# Reshaping a minibinder for a putative pyridoxamine 5'-phosphate oxidase

The target was a protein with a putative pyridoxamine 5'-phosphate oxidase domain, from an uncultured Spirochaetota bacterium.

Target sequence: MRRGEREVRDKEALRDIIRSCDVCRVAFCTDSAPYIVPLSFGFSWDENLELYFHCALEGRKIDLMRSCDLVGFEMDSGQDLIKHEIACKWSTQYKSVIGAGRLRLIDDHEKKILYLNRIMEHYGYEGPGVYDPAVLRRTAVLRLDVTELSGKEKR

Starting minibinder, 88 residues: MSRRELRFLIRRIRRRARRVVRRILREHPESGESREELREKIVEAVFKLAEKFYPEIRKSTGPGVAAVIVFFLLNIFMYDINNLLQQQ

The target site combined a largely hydrophobic patch (Leu116, Met120, Tyr123, Tyr131 and Val135) with polar residues such as Asp22, Ser40, His54, Asp132 and Arg138. The binder laid its third helix across the patch, while its second helix met Arg138.

All structures and binding outcomes here are predictions, with no affinity measurements behind them. A script chose the binder substitutions, building each candidate on the template, meaning the best design up to that point.

## 1. Position 82

Valine in place of Asn82 was predicted to diminish binding greatly. The asparagine had hydrogen-bonded to target Asp132, which a valine side chain cannot do. That loss may explain the result, although the candidate could not be placed reliably on the target.

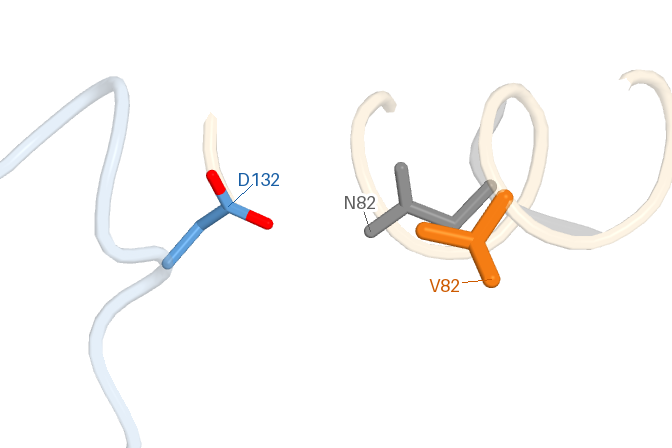
Valine (orange) in place of Asn82 (gray) near target Asp132 (blue), overlaid on the template's pose. The close-ups each come from a single predicted structure, whose polar contacts are dashed; the description keeps to bonds found in a majority of the models.

## 2. Positions 64, 68 and 75

With asparagine in place of Gly64, tyrosine in place of Val68 and lysine in place of Asn75, predicted binding was much weaker. Gly64's backbone had bonded to target Asp22 and Ser40, while Val68 and Asn75 lay against the hydrophobic patch. Larger side chains may have crowded this close approach, but no dependable complex emerged to show it.

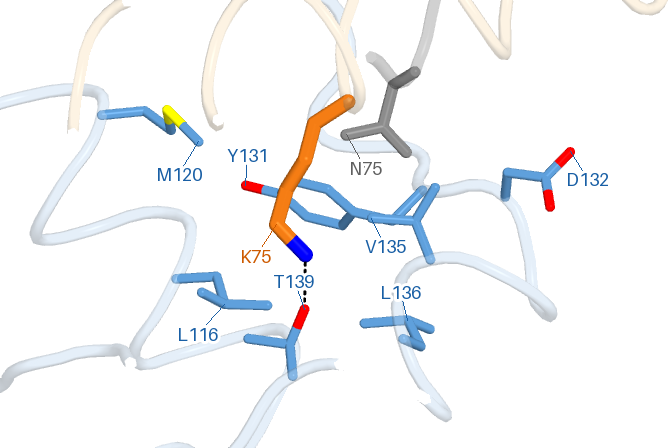
Lysine in place of Asn75, with target residues including Tyr131, Asp132 and Val135.

## 3. Position 67

Aspartate in place of Ala67 was predicted to boost binding, and this candidate became the template. Alanine had only grazed target Ser40 and His54, whereas aspartate hydrogen-bonded to both and packed against the serine. A short carboxylate is a natural acceptor for hydroxyl and imidazole donors. The gain apparently outweighed losing Gly64's bond to target Ser40 and Val68's contact with target Tyr125.

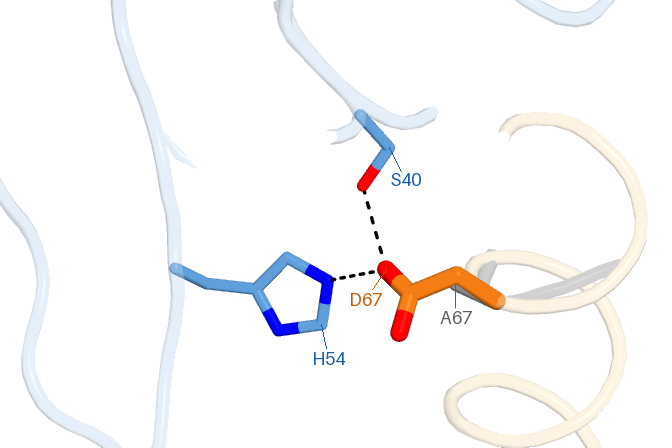
Aspartate in place of Ala67, with target Ser40 and His54.

## 4. Positions 47, 68, 72 and 75

This candidate put aspartate in place of Phe47, threonine in place of Val68, histidine in place of Phe72 and methionine in place of Asn75. It scored far below the template, and its binding geometry was uncertain. The first three substitutions added polarity where the binder had covered target Val135, Met120 and Tyr123. The fourth removed the amide that bonded to target Asp132's backbone. Any of these could have contributed.

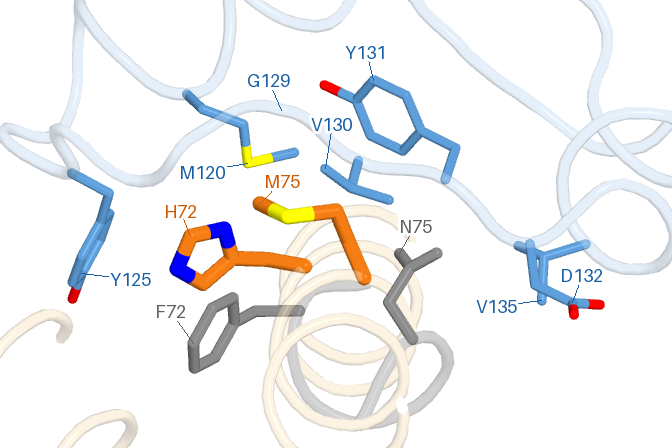
Methionine in place of Asn75 and histidine in place of Phe72, with target residues including Met120, Tyr125 and Asp132.

## 5. Positions 64, 72 and 78

Asparagine in place of Gly64, isoleucine in place of Phe72 and tryptophan in place of Met78 were together predicted to be strongly deleterious. Phe72 had rested on target Met120 and Tyr125, and Met78 on target Asp132 and Ala134. Extra bulk at 64 or 78 may have fitted poorly, though without a trustworthy model the cause stayed open.

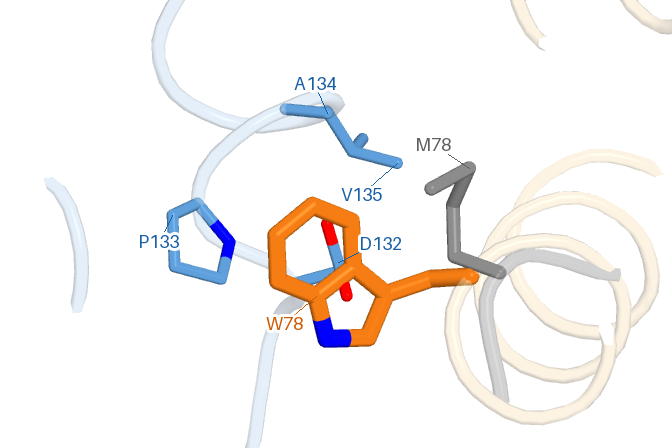
Tryptophan in place of Met78, overlaid on the template's pose beside target Asp132, Pro133, Ala134 and Val135.

## 6. Positions 47, 68, 71 and 72

Leucine in place of both Phe47 and Phe72, glutamate in place of Val68 and valine in place of Phe71 made predicted binding far weaker. No convincing pose was found. Phe71 had reached target His54, Leu116, Tyr131, Val135 and Thr139, a span valine could hardly cover. Removing aromatic rings while putting a charge beside target Met120 probably undermined the hydrophobic center.

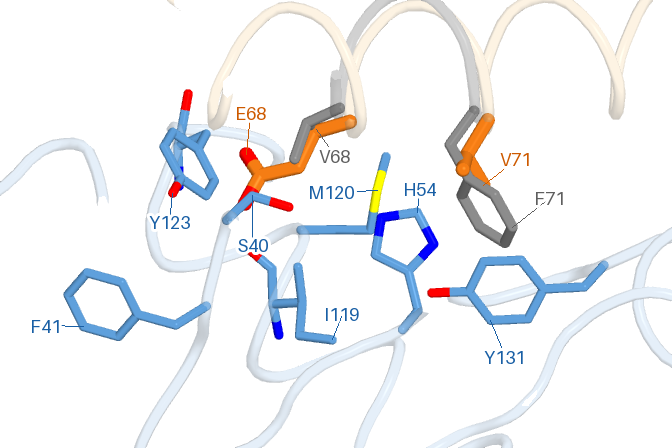
Glutamate in place of Val68 and valine in place of Phe71, overlaid on the template's pose near target residues including His54, Met120 and Tyr123.

## 7. Positions 40, 63, 71 and 75

A candidate with glutamine in place of Glu40, alanine in place of Pro63, tyrosine in place of Phe71 and phenylalanine in place of Asn75 was predicted to bind much more weakly. It gave up Glu40's salt bridge to target Arg138, the proline ring against target Val23 and Asn75's hydrogen-bonding amide. Crowding at 71 and 75 was also plausible, but the binder's placement was too doubtful to tell.

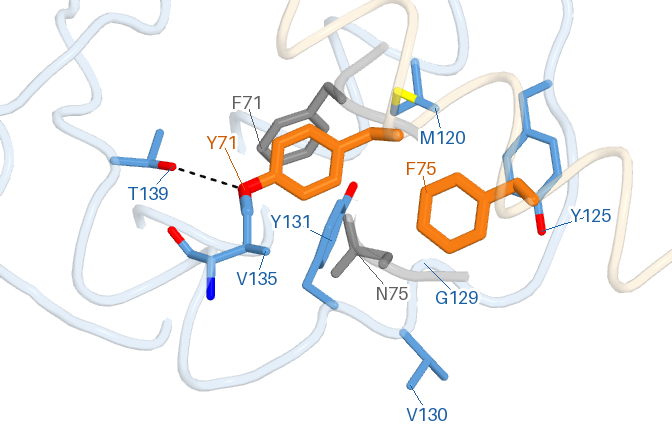
Tyrosine in place of Phe71 and phenylalanine in place of Asn75, with target residues including Tyr131, Val135 and Thr139.

## 8. Positions 44 and 65

Predicted binding was stronger with aspartate in place of Glu44 and lysine in place of Val65, and both were carried forward. In the template, Glu44 no longer held its initial salt bridge to target Arg138, and the shorter aspartate restored it. Lysine kept valine's backbone bond to target Asp22 and its packing on Tyr123, while binder Val68 and Ile69 picked up target Tyr125. Some packing by binder Asp67, Phe72 and Met78 lapsed. The salt bridge may explain the gain, but neither substitution was tested alone.

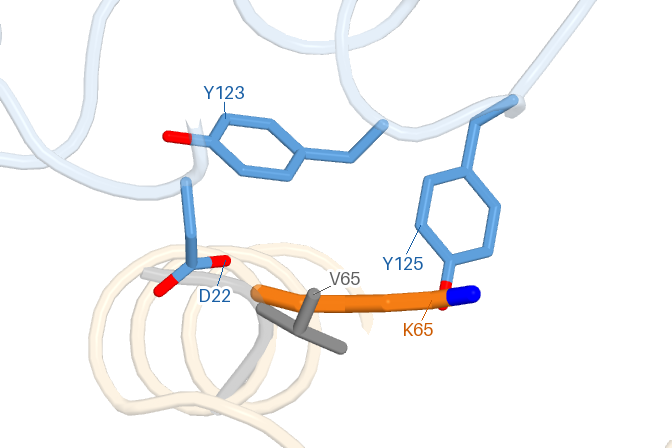
Lysine in place of Val65, with target Asp22, Tyr123 and Tyr125.

## 9. Positions 63 and 67

Tyrosine in place of both Pro63 and Asp67 scored far below the template. Tyr63 traded packing on target Val23 for a backbone bond to Asp22. Tyr67 leaned on target His54 but lost aspartate's hydrogen bonds to it and to Ser40, suggesting that packing was a poor replacement for polar pairing here.

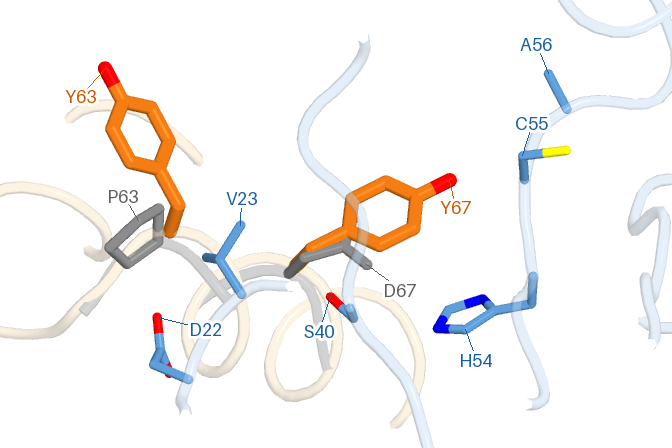
Tyrosine in place of Asp67 and Pro63, with target residues including Asp22, Val23, Ser40 and His54.

## 10. Positions 47, 65, 72 and 82

Glutamine in place of Phe47, arginine in place of Lys65, tryptophan in place of Phe72 and histidine in place of Asn82 were predicted to be roughly neutral together, so the template stayed. Gln47 hydrogen-bonded to target Arg138, Arg65 preserved lysine's contacts, and Trp72 reached target Tyr125 as well as Met120. His82 lost the bond to target Asp132. Gains and losses may have cancelled, but that bond was evidently dispensable in this setting.

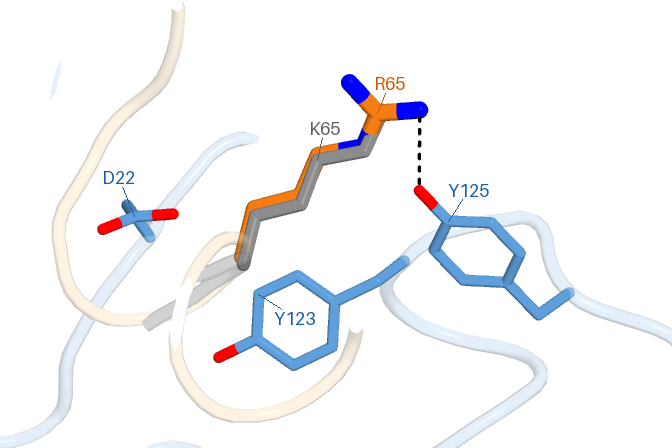
Arginine in place of Lys65, with target Asp22, Tyr123 and Tyr125.

## 11. Positions 6, 8, 39 and 63

With phenylalanine in place of both Leu6 and Arg39, arginine in place of Phe8 and isoleucine in place of Pro63, the candidate was predicted to bind more weakly. Phe39 gained packing on target Ala134, and Ile63 kept target Val23 while adding a backbone bond to Asp22. Neither Phe6 nor Arg8 made lasting contact. The contacts did not explain the decline.

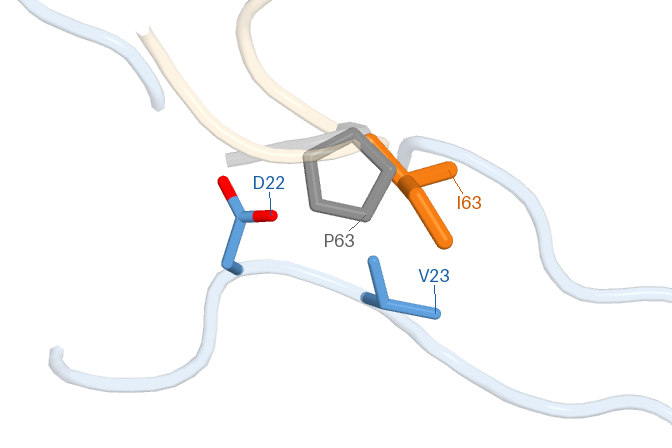
Isoleucine in place of Pro63, with target Asp22 and Val23.

## 12. Positions 72 and 74

Methionine in place of Phe72 and alanine in place of Leu74 left predicted binding essentially unchanged, and the template was retained. Flexible, nonpolar methionine covered target Met120 and Tyr125, suggesting that position 72 did not need a ring. Position 74 only brushed target Val135 with either side chain.

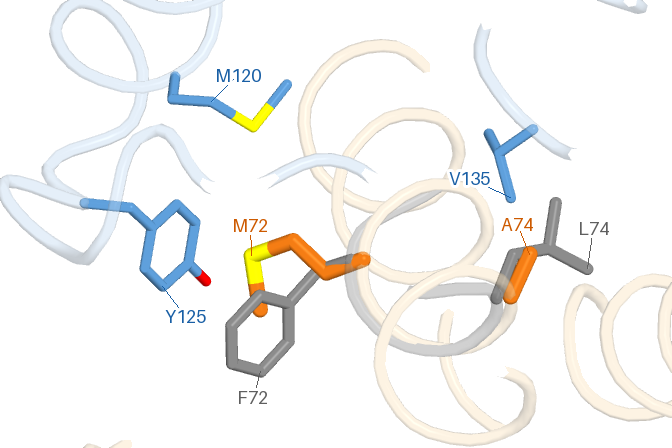
Methionine in place of Phe72 and alanine in place of Leu74, with target Met120, Tyr125 and Val135.

## 13. Positions 13, 60, 72 and 74

Methionine in place of Phe72 and alanine in place of Leu74 returned, joined by alanine in place of Ile13 and glutamate in place of Ser60. This candidate was predicted to bind more tightly and became the template. Met72 again covered target Met120 and Tyr125, while Phe71 lost target Thr139. Comparison with candidate 12 pointed to the added pair, yet neither residue consistently touched the target, so any effect was presumably indirect.

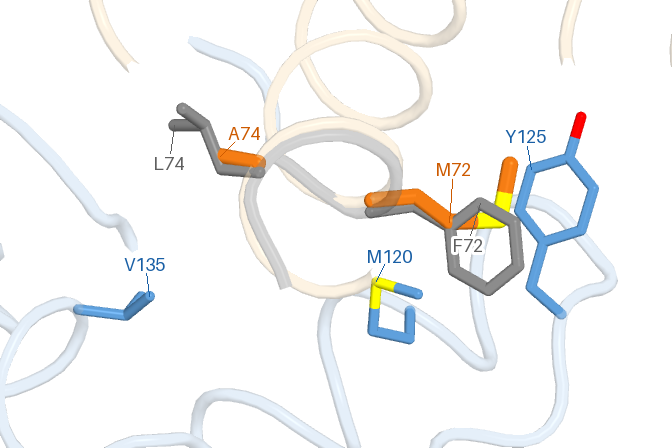
Methionine in place of Phe72 and alanine in place of Leu74 in candidate 13, beside target Met120, Tyr125 and Val135.

## 14. Positions 33, 39 and 49

Aspartate in place of Glu33, phenylalanine in place of Arg39 and valine in place of Leu49 scored above the template and were all kept. Arg39 had by now only skimmed target Asp132, whereas phenylalanine settled against the methyl group of target Ala134. Positions 33 and 49 stayed out of steady contact. Gly64 regained target Ser40 and Phe71 regained target Thr139, though packing on target Tyr125 receded. Phe39 may have helped, but it also appeared in the lower-scoring candidate 11 and was never isolated.

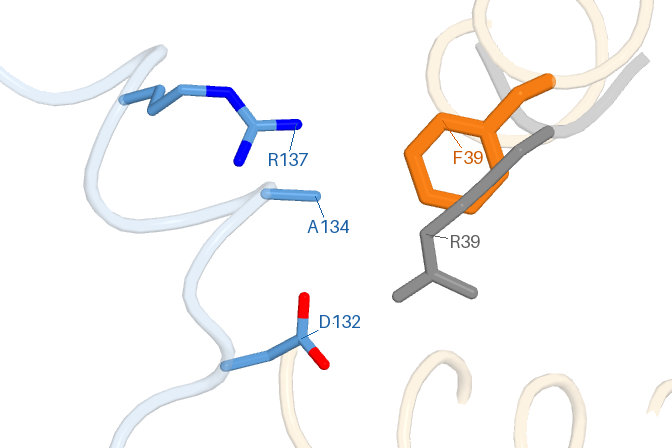
Phenylalanine in place of Arg39, with target Asp132, Ala134 and Arg137.

## 15. Positions 43, 63, 71 and 72

Glutamate in place of Val43, aspartate in place of Phe71 and leucine in place of both Pro63 and Met72 were predicted to diminish binding sharply. The modelled complex was unreliable. Val43 had packed against target Ala134 and Arg138, and Phe71 across the hydrophobic patch. Burying a carboxylate among nonpolar residues is costly, which made Asp71 a likely contributor.

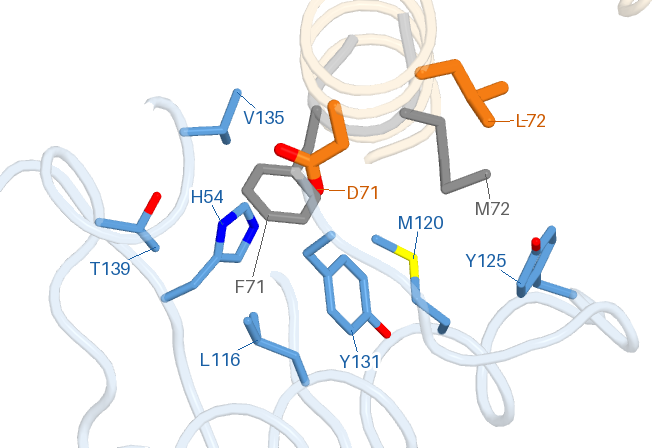
Aspartate in place of Phe71 and leucine in place of Met72, overlaid on the template's pose near target residues including Leu116, Met120 and Tyr131.

## 16. Positions 40, 67 and 71

Predicted binding was far weaker with aspartate in place of Glu40, threonine in place of Asp67 and asparagine in place of Phe71. These shortened an acid paired with target Arg138, removed the carboxylate facing target Ser40 and His54, and exchanged the central ring for a small amide. With no credible bound arrangement to inspect, all three remained suspects.

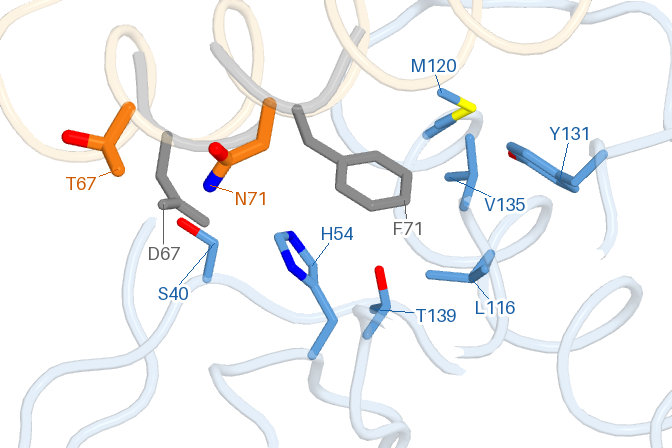
Asparagine in place of Phe71 and threonine in place of Asp67, with target residues including Ser40, His54 and Tyr131.

## 17. Positions 40, 67 and 78

Leucine in place of each of Glu40, Asp67 and Met78 was predicted to be highly deleterious. Leu78 still lay against target Asp132, but Leu40 lost the salt bridge to target Arg138, and Leu67 scarcely reached target Ser40. Leucine resembles aspartate in shape but its side chain cannot hydrogen-bond, so the missing polar interactions were the likeliest cause.

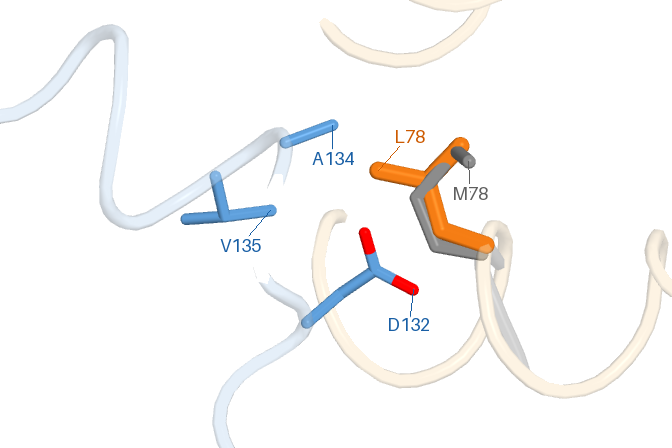
Leucine in place of Met78, with target Asp132, Ala134 and Val135.

## 18. Positions 68 and 75

Serine in place of Val68 and tryptophan in place of Asn75 scored far below the template. Ser68 touched target Ser40 instead of Met120 and Tyr123. Trp75 packed against target Leu116, Tyr131 and Thr139 but lacked the bond to Asp132's backbone. Binder Val43, Phe47 and Gly64 also lost contacts, suggesting that the binder had shifted on the site.

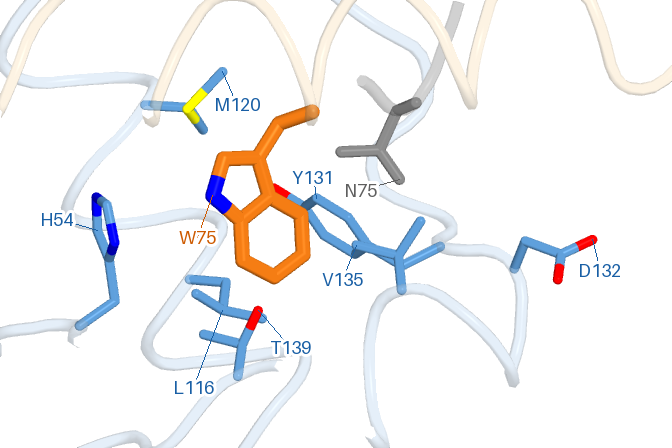
Tryptophan in place of Asn75, with target residues including Leu116, Tyr131, Asp132 and Thr139.

## The resulting design

Candidate 14 was the best overall, with predicted binding far stronger than that of the starting design. It carried Ala13, Asp33, Phe39, Asp44, Val49, Glu60, Lys65, Asp67, Met72 and Ala74.

Final sequence: MSRRELRFLIRRARRRARRVVRRILREHPESGDSREELFEKIVDAVFKVAEKFYPEIRKETGPGKADVIVFMLANIFMYDINNLLQQQ

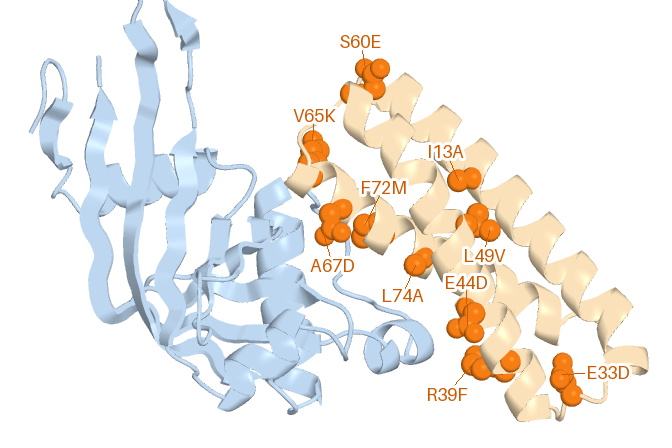
The final complex, with the target in pale blue, the binder in pale orange and side chains that differ from the start as orange spheres.

## What this target wants from a binder

The predictions favor a helix with a hydrophobic center: an aromatic ring like Phe71 across target Leu116, Met120, Tyr131 and Val135, a compact nonpolar residue like Val68 against target Met120 and Tyr123, and a nonpolar residue at 72, where several shapes were tolerated.

Around that center, they favor matched polar groups. Asp67, facing target Ser40 and His54, was the only substitution predicted to be beneficial on its own. The best design also used acids at binder positions 40 and 44 against target Arg138, asparagines at 75 and 82 against target Asp132, and backbone bonds from Gly64 and Lys65 to target Asp22. Binder Phe39, Val43 and Phe47 added packing along the target helix bearing Ala134 and Arg138.

The predictions argue against charged or small polar residues at 68 and 71, extra bulk at 64 and 75, replacing Asp67, and valine at 82. Except for the last, these warnings came from combined substitutions, so they describe patterns more firmly than individual causes.